Researcher: The surface this nanobody covers combines a bit of helix, neighbouring strands and a loop. It belongs to the copper resistance protein CopC from Hyphomicrobiales.

Target sequence: MQRLLLIALAALTFTTAEATAHAHLKVSSPAAEATVPVAPTEVTITFTEALEGNLSRISIKDGAGTPVDGGDTHVVAGGDNKTLAVSVKGLAAGTYRVDWSAASVDTHKTTGSFQFTIKP

Starting binder: QVQLVETGGGLVQAGGSLRLSCAASGNISSFRSMGWYRQAPGKQRELVAAIYRNGRTNYADSVQGRFTISRDNAKNAVYLQMNSLTPEDTAVYFCNAVGEGPTVSEIPELYWGQGTQVTVSS

Predicted structure:
Amino acid sequence: MQRLLLIALAALTFTTAEATAHAHLKVSSPAAEATVPVAPTEVTITFTEALEGNLSRISIKDGAGTPVDGGDTHVVAGGDNKTLAVSVKGLAAGTYRVDWSAASVDTHKTTGSFQFTIKP
Amino acid sequence: QVQLVETGGGLVQAGGSLRLSCAASGNISSFRSMGWYRQAPGKQRELVAAIYRNGRTNYADSVQGRFTISRDNAKNAVYLQMNSLTPEDTAVYFCNAVGEGPTVSEIPELYWGQGTQVTVSS
């Protein structure tokens, strides 16, 4: 009886106390590694955790390594605070590298990258 | 060294207006963004409004249509016009600026003002 109660309490504390999660990429638009026929006007990335927008960033470069994003990375308003967006404009056909960093609300930081291709 | 100084806080009745000012000691055109956060007692600090280098603005849903952020690069200042205030807007308001490092992986430099109290009475 007493040993079963201790095991249940230990299991609850392990599952509740250790749930500090890093933000992971869940979905993006354009999708990672996608080929799209129409140039986007923004790039979005949805993460698994709510974000600190001023500690998070999306950087987009063309095939020559030239920055092409608007430098306006922000958390999309009106939702669950898990989506970053950055503006882009006038993208030509070609492949683009997206580098991102995401800071969760408790300031744990993750980074990653993906590409997308514009092919009309 | 960048210093941010907020002015314009105070006590106002519900339905009233205030204009917050944030003066910067450095060149604000070099920041990725500047903006305003607020923190009410017992609550988490939350974004109110931001303005980015490219002129894009972003607002919290709770203030959309009532608050307007603006920037004057010549005066090195950012402003928050707050209209139609309600008691739920009562908080300390902080000016914020975000420096931008050369790479995505670098932690941005964050600058904060000391805050200015806004109190909205019913």
């Amino acid at each position: 009886m007493q040993r079963l109660l201790l095991i249940a309490l230990a299991a609850l504390t392990f599952t509740t106390a250790e749930a500090t999660a890093h933000a992971h990429l869940k979905v993006s638009s354009p999708a990672a590694e996608a080929t799209v026929p129409v140039a986007p006007t923004e790039v979005t990335i949805t993460f698994t955790e709510a974000l600190e927008g001023n500690l998070s960033r999306i950087s987009i470069k063309d095939g020559a390594g030239t920055p092409v994003d608007g430098g306006d990375t922000h958390v999309v308003a009106g939702g669950d605070n898990k989506t970053l967006a950055v503006s882009v404009k006038g993208l030509a056909a070609g492949t683009y590298r997206v580098d991102w960093s995401a800071a969760s609300v408790d300031t744990h930081k993750t980074t990653g990258s993906f590409q997308f291709t514009i092919k009309p | 060294q960048v210093q941010l100084v907020e002015t314009g806080g105070g006590l106002v009745q519900a339905g009233g207006s205030l204009r917050l000012s944030c003066a910067a000691s450095g060149n604000i055109s070099s920041f990725r963004s500047m903006g305003w956060y607020r923190q009410a007692p017992g609550k988490q600090r939350e974004l109110v409004a931001a303005i980015y280098r490219n002129g894009r603005t972003n607002y919290a849903d709770s203030v959309q249509g009532r608050f307007t952020i603006s920037r004057d690069n010549a005066k090195n200042a950012v402003y928050l016009q707050m209209n139609s205030l309600t008691p739920e807007d009562t908080a300390v308001y902080f000016c914020n600026a975000v420096g931008e490092g050369p790479t995505v992986s670098e932690i941005p430099e964050l600058y904060w003002g000391q805050g200015t109290q806004v109190t909205v009475s019913s």

How do they meet?

Modeller: Every structure and outcome here is a computed prediction, not a measurement. Numbering runs sequentially along each chain, without an antibody scheme. The binder's CDR2 lies against the target loop at D72 and H74, while CDR3 covers target N54 and L55 in the helix and R57 and K109 in the strands. From CDR1, R32 reaches the target backbone around N54. Edits are always to the binder, and each mutant is built on and compared with the running best.

Researcher: What does P102→Y in CDR3 do?

Modeller: Predicted binding is weaker, so the starting design stays. Either side chain only grazes target R57. Elsewhere, binder E100 stops resting against R57, and binder R32 comes near that like charge and loses its hydrogen bond to the target G53 backbone. Proline may help by shaping the loop.

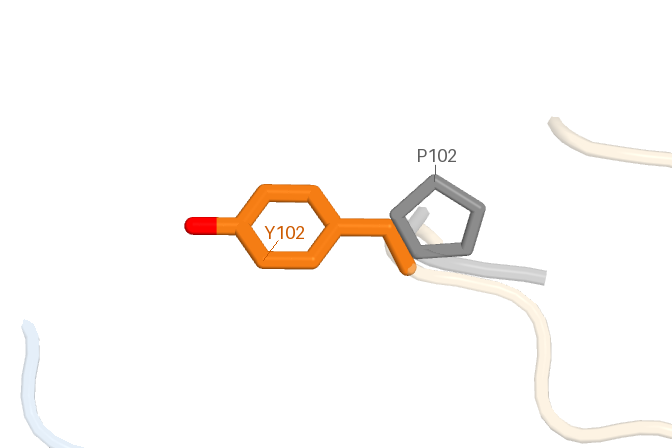
P102→Y, with no target residue near enough to draw; close-ups show old side chains in gray, new ones in orange and target residues in blue. Only one of the repeated predictions is pictured each time, with dashes for its possible hydrogen bonds; the discussion ignores those that don't recur across predictions.

Researcher: What about R32→Y with E106→D?

Modeller: The modelled interaction gets stronger, and this becomes the running best. Arginine bonded to the backbone of target G53, N54 and S56. Tyrosine instead lies against target R57 and G71 to T73, hydrogen bonding to T73 and the loop backbone. Binder D106 gives up glutamate's backbone bond to target K109, and binder E100 loses its salt bridge with target R57. The new loop contacts may outweigh those losses, but the edits aren't separated.

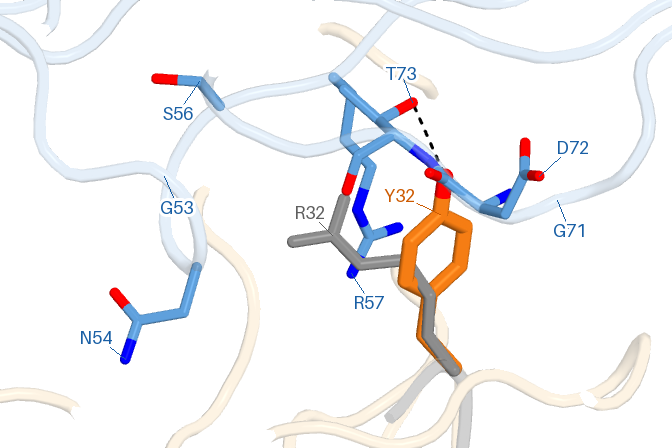
R32→Y with target G53, N54, S56, R57 and G71 to T73.

Researcher: And Y32→E with I107→R?

Modeller: Predicted binding is much weaker, with no reliable placement of the binder. Previously Y32 lay beside target D72, and I107 against target K109. Each edit could bring like charges together, so either might be responsible.

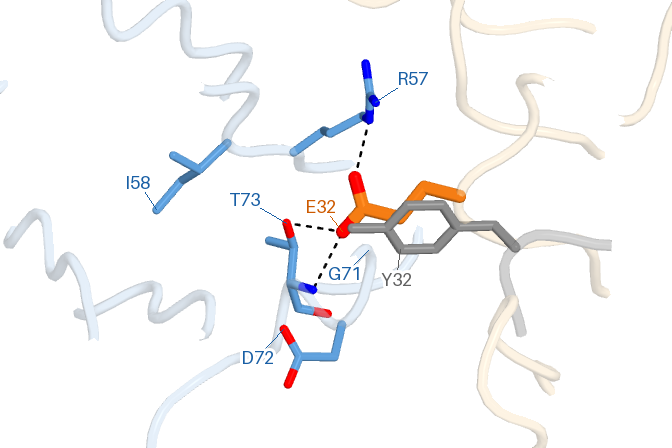
Y32→E with target R57, I58 and G71 to T73.

Researcher: How about Y32→R with G99→S?

Modeller: The modelled interaction is about the same, so the running best stays. Arginine trades the loop contacts for its earlier backbone bonds around target N54. Serine loses glycine's backbone bond to target R57, but binder E100 and G101 engage R57 again. These look like comparable ways of holding the site.

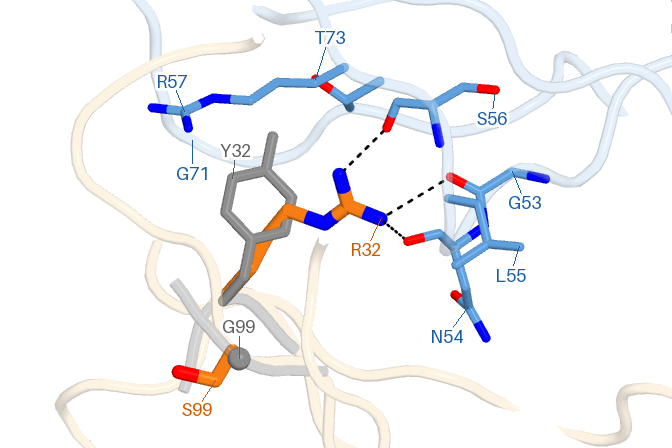
Y32→R and G99→S with target G53 to R57, G71 and T73.

Researcher: What happens with R56→H and L110→E?

Modeller: The modelled interaction gets far weaker. In CDR2, arginine lay against target D72 and H74 and hydrogen bonded to H74; histidine touches and bonds to D72 alone. In CDR3, glutamate bonds to target N54 but gives up leucine's snug contact with N54 and L55. Lost packing at either site could explain it.

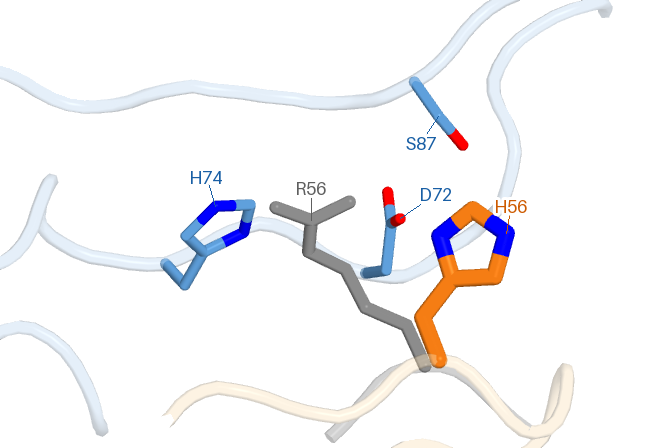
R56→H with target D72, H74 and S87.

Researcher: And N58→L in CDR2?

Modeller: Predicted binding hardly changes, and the edit isn't kept. Asparagine only brushes target H74, V75 and A77, and leucine remains similarly loose near H74 and A77, apparently burying little.

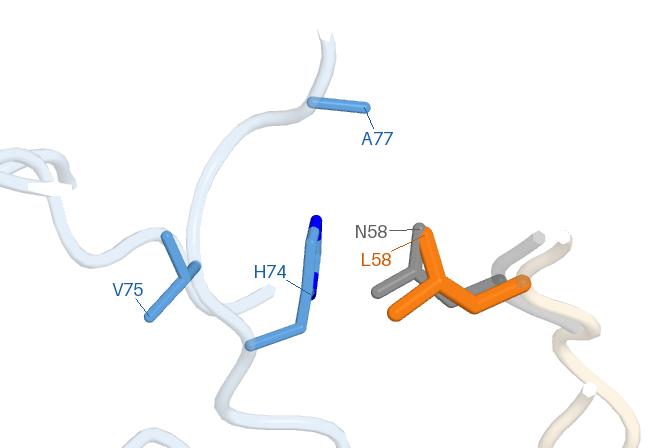
N58→L with target H74, V75 and A77.

Researcher: What about S105→D in CDR3?

Modeller: It makes no real difference to the modelled interaction, so serine stays. Both residues bond to target K109 through their backbone, and the added charge forms no salt bridge with that lysine.

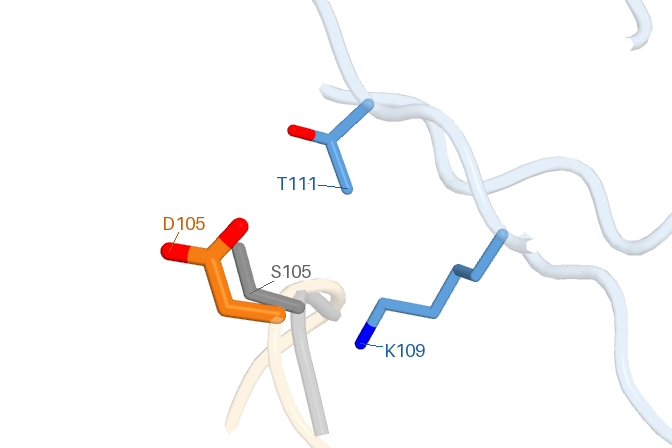
S105→D with target K109 and T111.

Researcher: How does R56→F fare?

Modeller: Predicted binding is stronger, giving a new running best. Phenylalanine loses arginine's hydrogen bond to target H74 but still lies against D72 and H74. Nearby, binder Y52 gains a bond to the target T73 backbone. The flat ring probably fits this loop well and lets its neighbour settle.

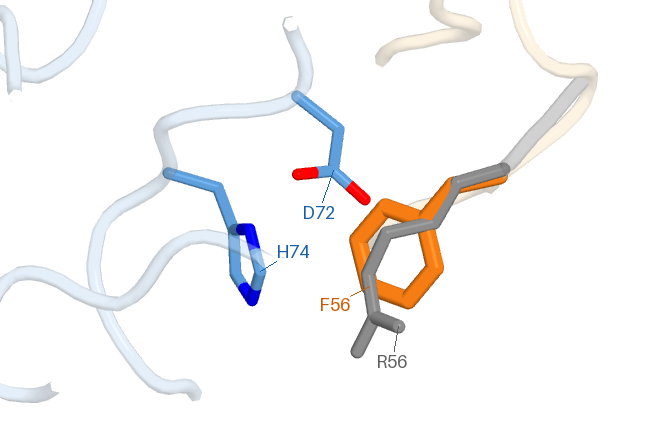
R56→F with target D72 and H74.

Researcher: And F56→W?

Modeller: The modelled interaction gets much weaker. Tryptophan still contacts target D72 and H74, but binder Y52 comes away from H74, and binder N58 loses a bond to the target V75 backbone. The larger ring seems to displace its neighbours.

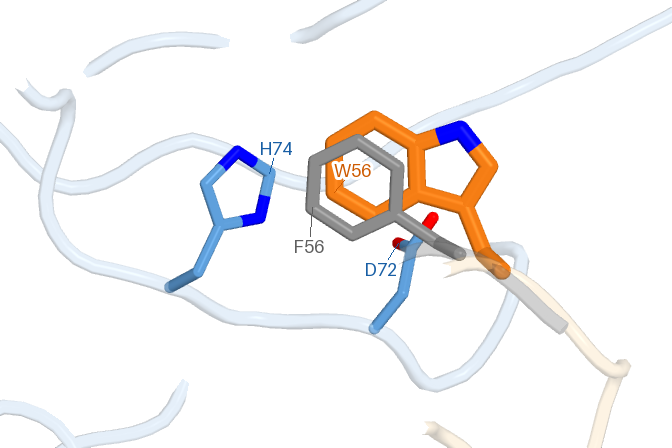
F56→W with target D72 and H74.

Researcher: What about F56→M with L110→A?

Modeller: Predicted binding is far weaker. Methionine keeps contact with target D72 and H74, but binder Y52 loses its bond to target T73. Alanine hardly reaches target L55, where leucine covered both N54 and L55. Losing either the rigid ring or the nonpolar bulk could account for it.

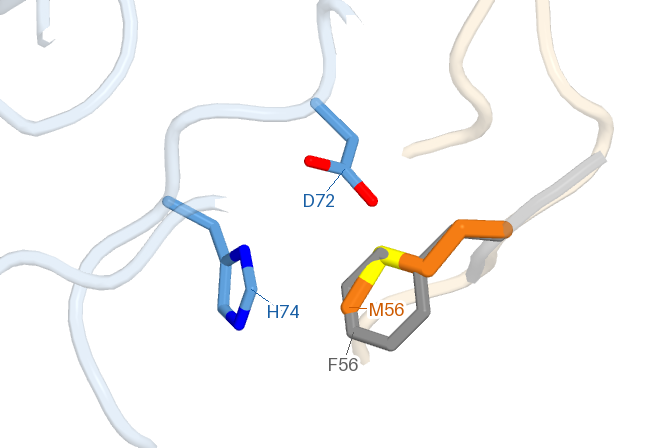
F56→M with target D72 and H74.

Researcher: And L110→F alone?

Modeller: The modelled interaction gets much weaker, and no dependable binding arrangement emerges. Leucine nestled against target N54 and L55. Phenylalanine is also nonpolar, so I infer that size and shape matter here too.

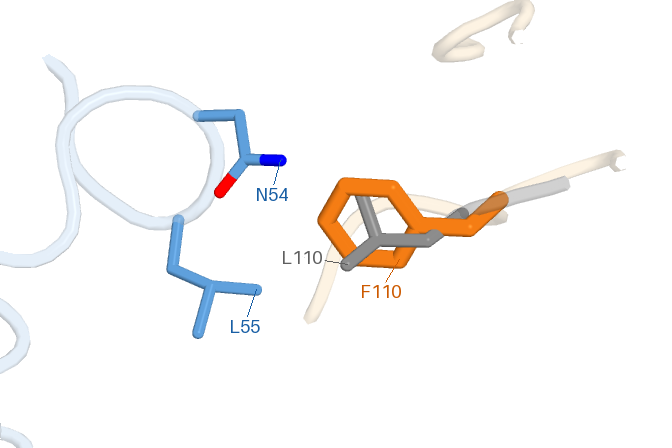
L110→F with target N54 and L55.

Researcher: What does N96→R in CDR3 do?

Modeller: Predicted binding is much weaker, again without a trustworthy pose. Asparagine only skimmed target N54, so lost contact explains little. There may be no room for a long, charged side chain.

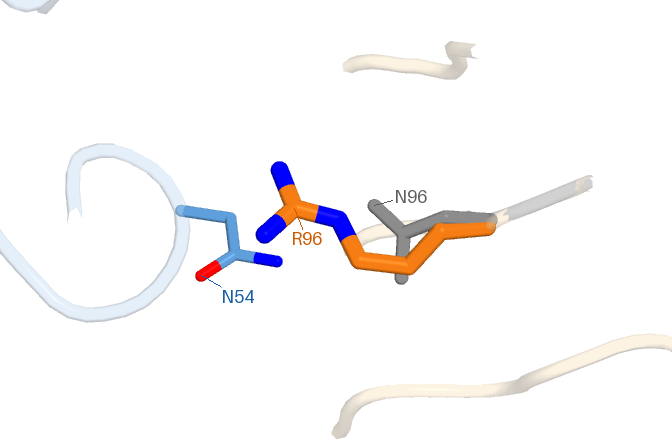
N96→R, laid onto the earlier design's pose, with target N54.

Researcher: How about I107→E?

Modeller: The modelled interaction stays about level, and the edit isn't carried forward. Like isoleucine, glutamate sits at the fringe of target L55 and K109, making no salt bridge with the lysine.

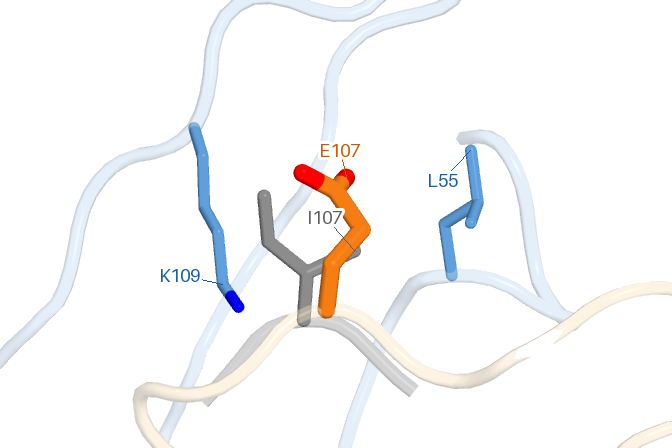
I107→E with target L55 and K109.

Researcher: And V98→S with I107→L?

Modeller: The modelled interaction gets stronger, and both edits enter the running best. Valine simply rested against target N54. Serine keeps that contact and adds hydrogen bonds to the N54 backbone and target R57, which suits this polar spot. Leucine sits closely against target L55 and K109, which isoleucine only grazed. Binder N96 also gains a bond to target N54, though binder V104 leaves target R57 and S59. Either edit, or both, may supply the gain.

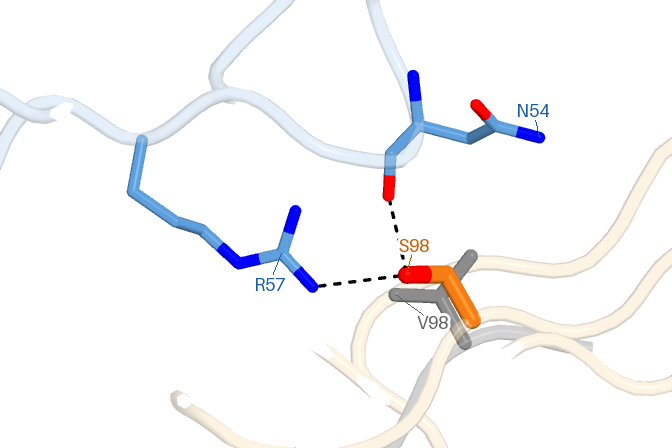
V98→S with target N54 and R57.

Researcher: What about Y32→F with F56→Y?

Modeller: Predicted binding is far weaker, and the binder can't be placed with confidence. One edit removes the hydroxyl from Y32, which hydrogen bonded to the target loop at D72 and T73. The other adds a hydroxyl to the ring lying against target D72 and H74. Lost bonds or crowding could be responsible.

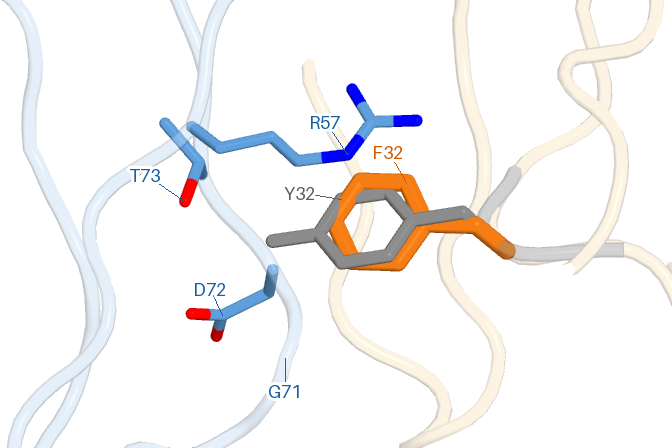
Y32→F, laid onto the earlier design's pose, with target R57 and G71 to T73.

Researcher: And N58→D with D106→E?

Modeller: The modelled interaction gets far weaker. In the running best, N58 touches target H74 and bonds to the target V75 backbone. Aspartate, which lacks the amide's hydrogen bond donor, loses that hold. At binder position 106, glutamate loses the backbone bond that aspartate now makes to target K109. Both changes loosen contacts, so neither can be singled out.

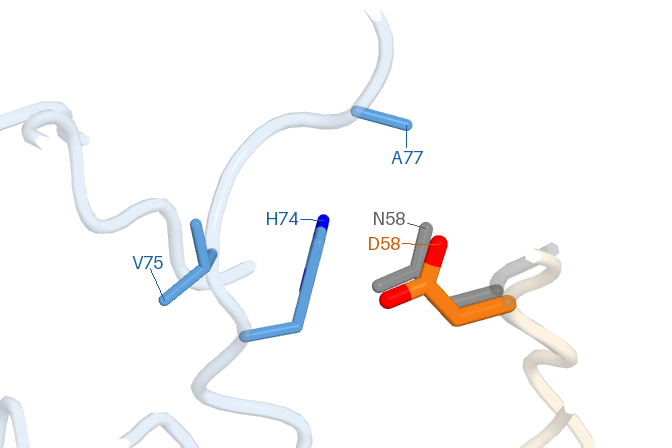
N58→D with target H74, V75 and A77.

Researcher: What happens with F56→L and L107→V?

Modeller: Predicted binding is much weaker, so the running best stands. Leucine at binder position 56 keeps target D72 but loses H74. The shorter valine leaves target L55 and only brushes K109. Both side chains probably fall short of the surface their predecessors covered.

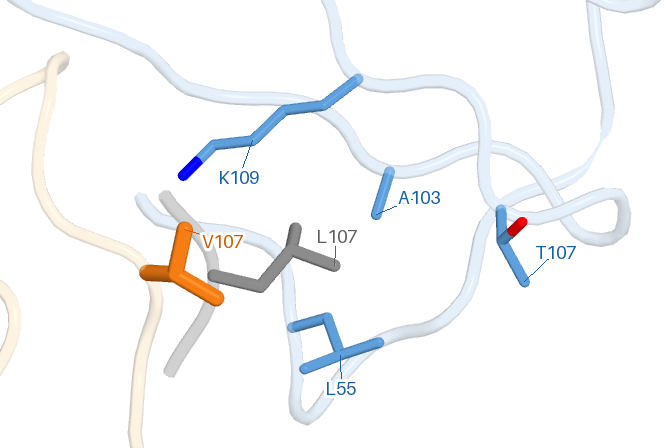
L107→V with target L55, A103, T107 and K109.

Researcher: Which design is best overall?

Modeller: The one carrying R32→Y, R56→F, V98→S, E106→D and I107→L. Its predicted binding is far stronger than the starting design's, and its interface is modelled with confidence.

Final binder: QVQLVETGGGLVQAGGSLRLSCAASGNISSFYSMGWYRQAPGKQRELVAAIYRNGFTNYADSVQGRFTISRDNAKNAVYLQMNSLTPEDTAVYFCNASGEGPTVSDLPELYWGQGTQVTVSS

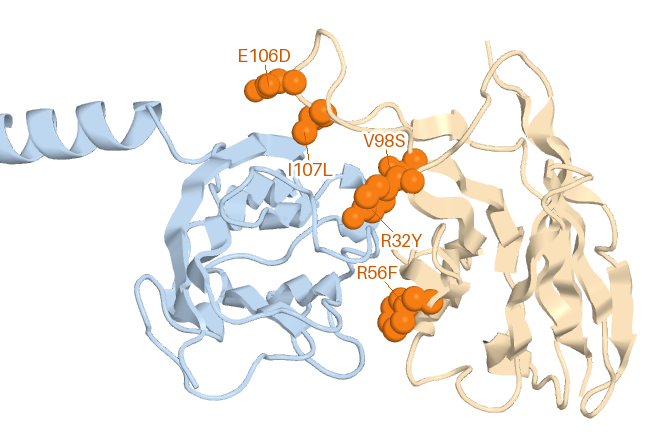
The final complex, with the target in pale blue, the binder in pale orange and side chains that differ from the start as orange spheres.

Researcher: So what does this target want from a binder?

Modeller: Against the target loop from G70 to V75, the predictions favor aromatic rings backed by hydrogen bonds: binder Y32, Y52 and F56, supported by binder N54 and N58. Phenylalanine at 56 has the clearest evidence, since it improves predicted binding on its own. Tyrosine at 32 is less certain, because arginine with G99→S does about as well.

Around target N54 and R57, they favor small polar residues, binder N96 and S98, alongside a hydrogen bond from framework Y37 and a backbone bond from G99. Target L55 suits medium-sized nonpolar partners, binder L107, P108 and L110, while binder D106 holds target K109 through its backbone.

The predictions disfavor larger side chains such as tryptophan at binder position 56, phenylalanine at 110 and arginine at 96, as well as tyrosine in place of P102. Shrinking 56, 107 or 110 also looks risky, though that evidence comes from paired edits. Adding negative charge near target K109 brings no predicted gain, so fit appears to matter more there than charge.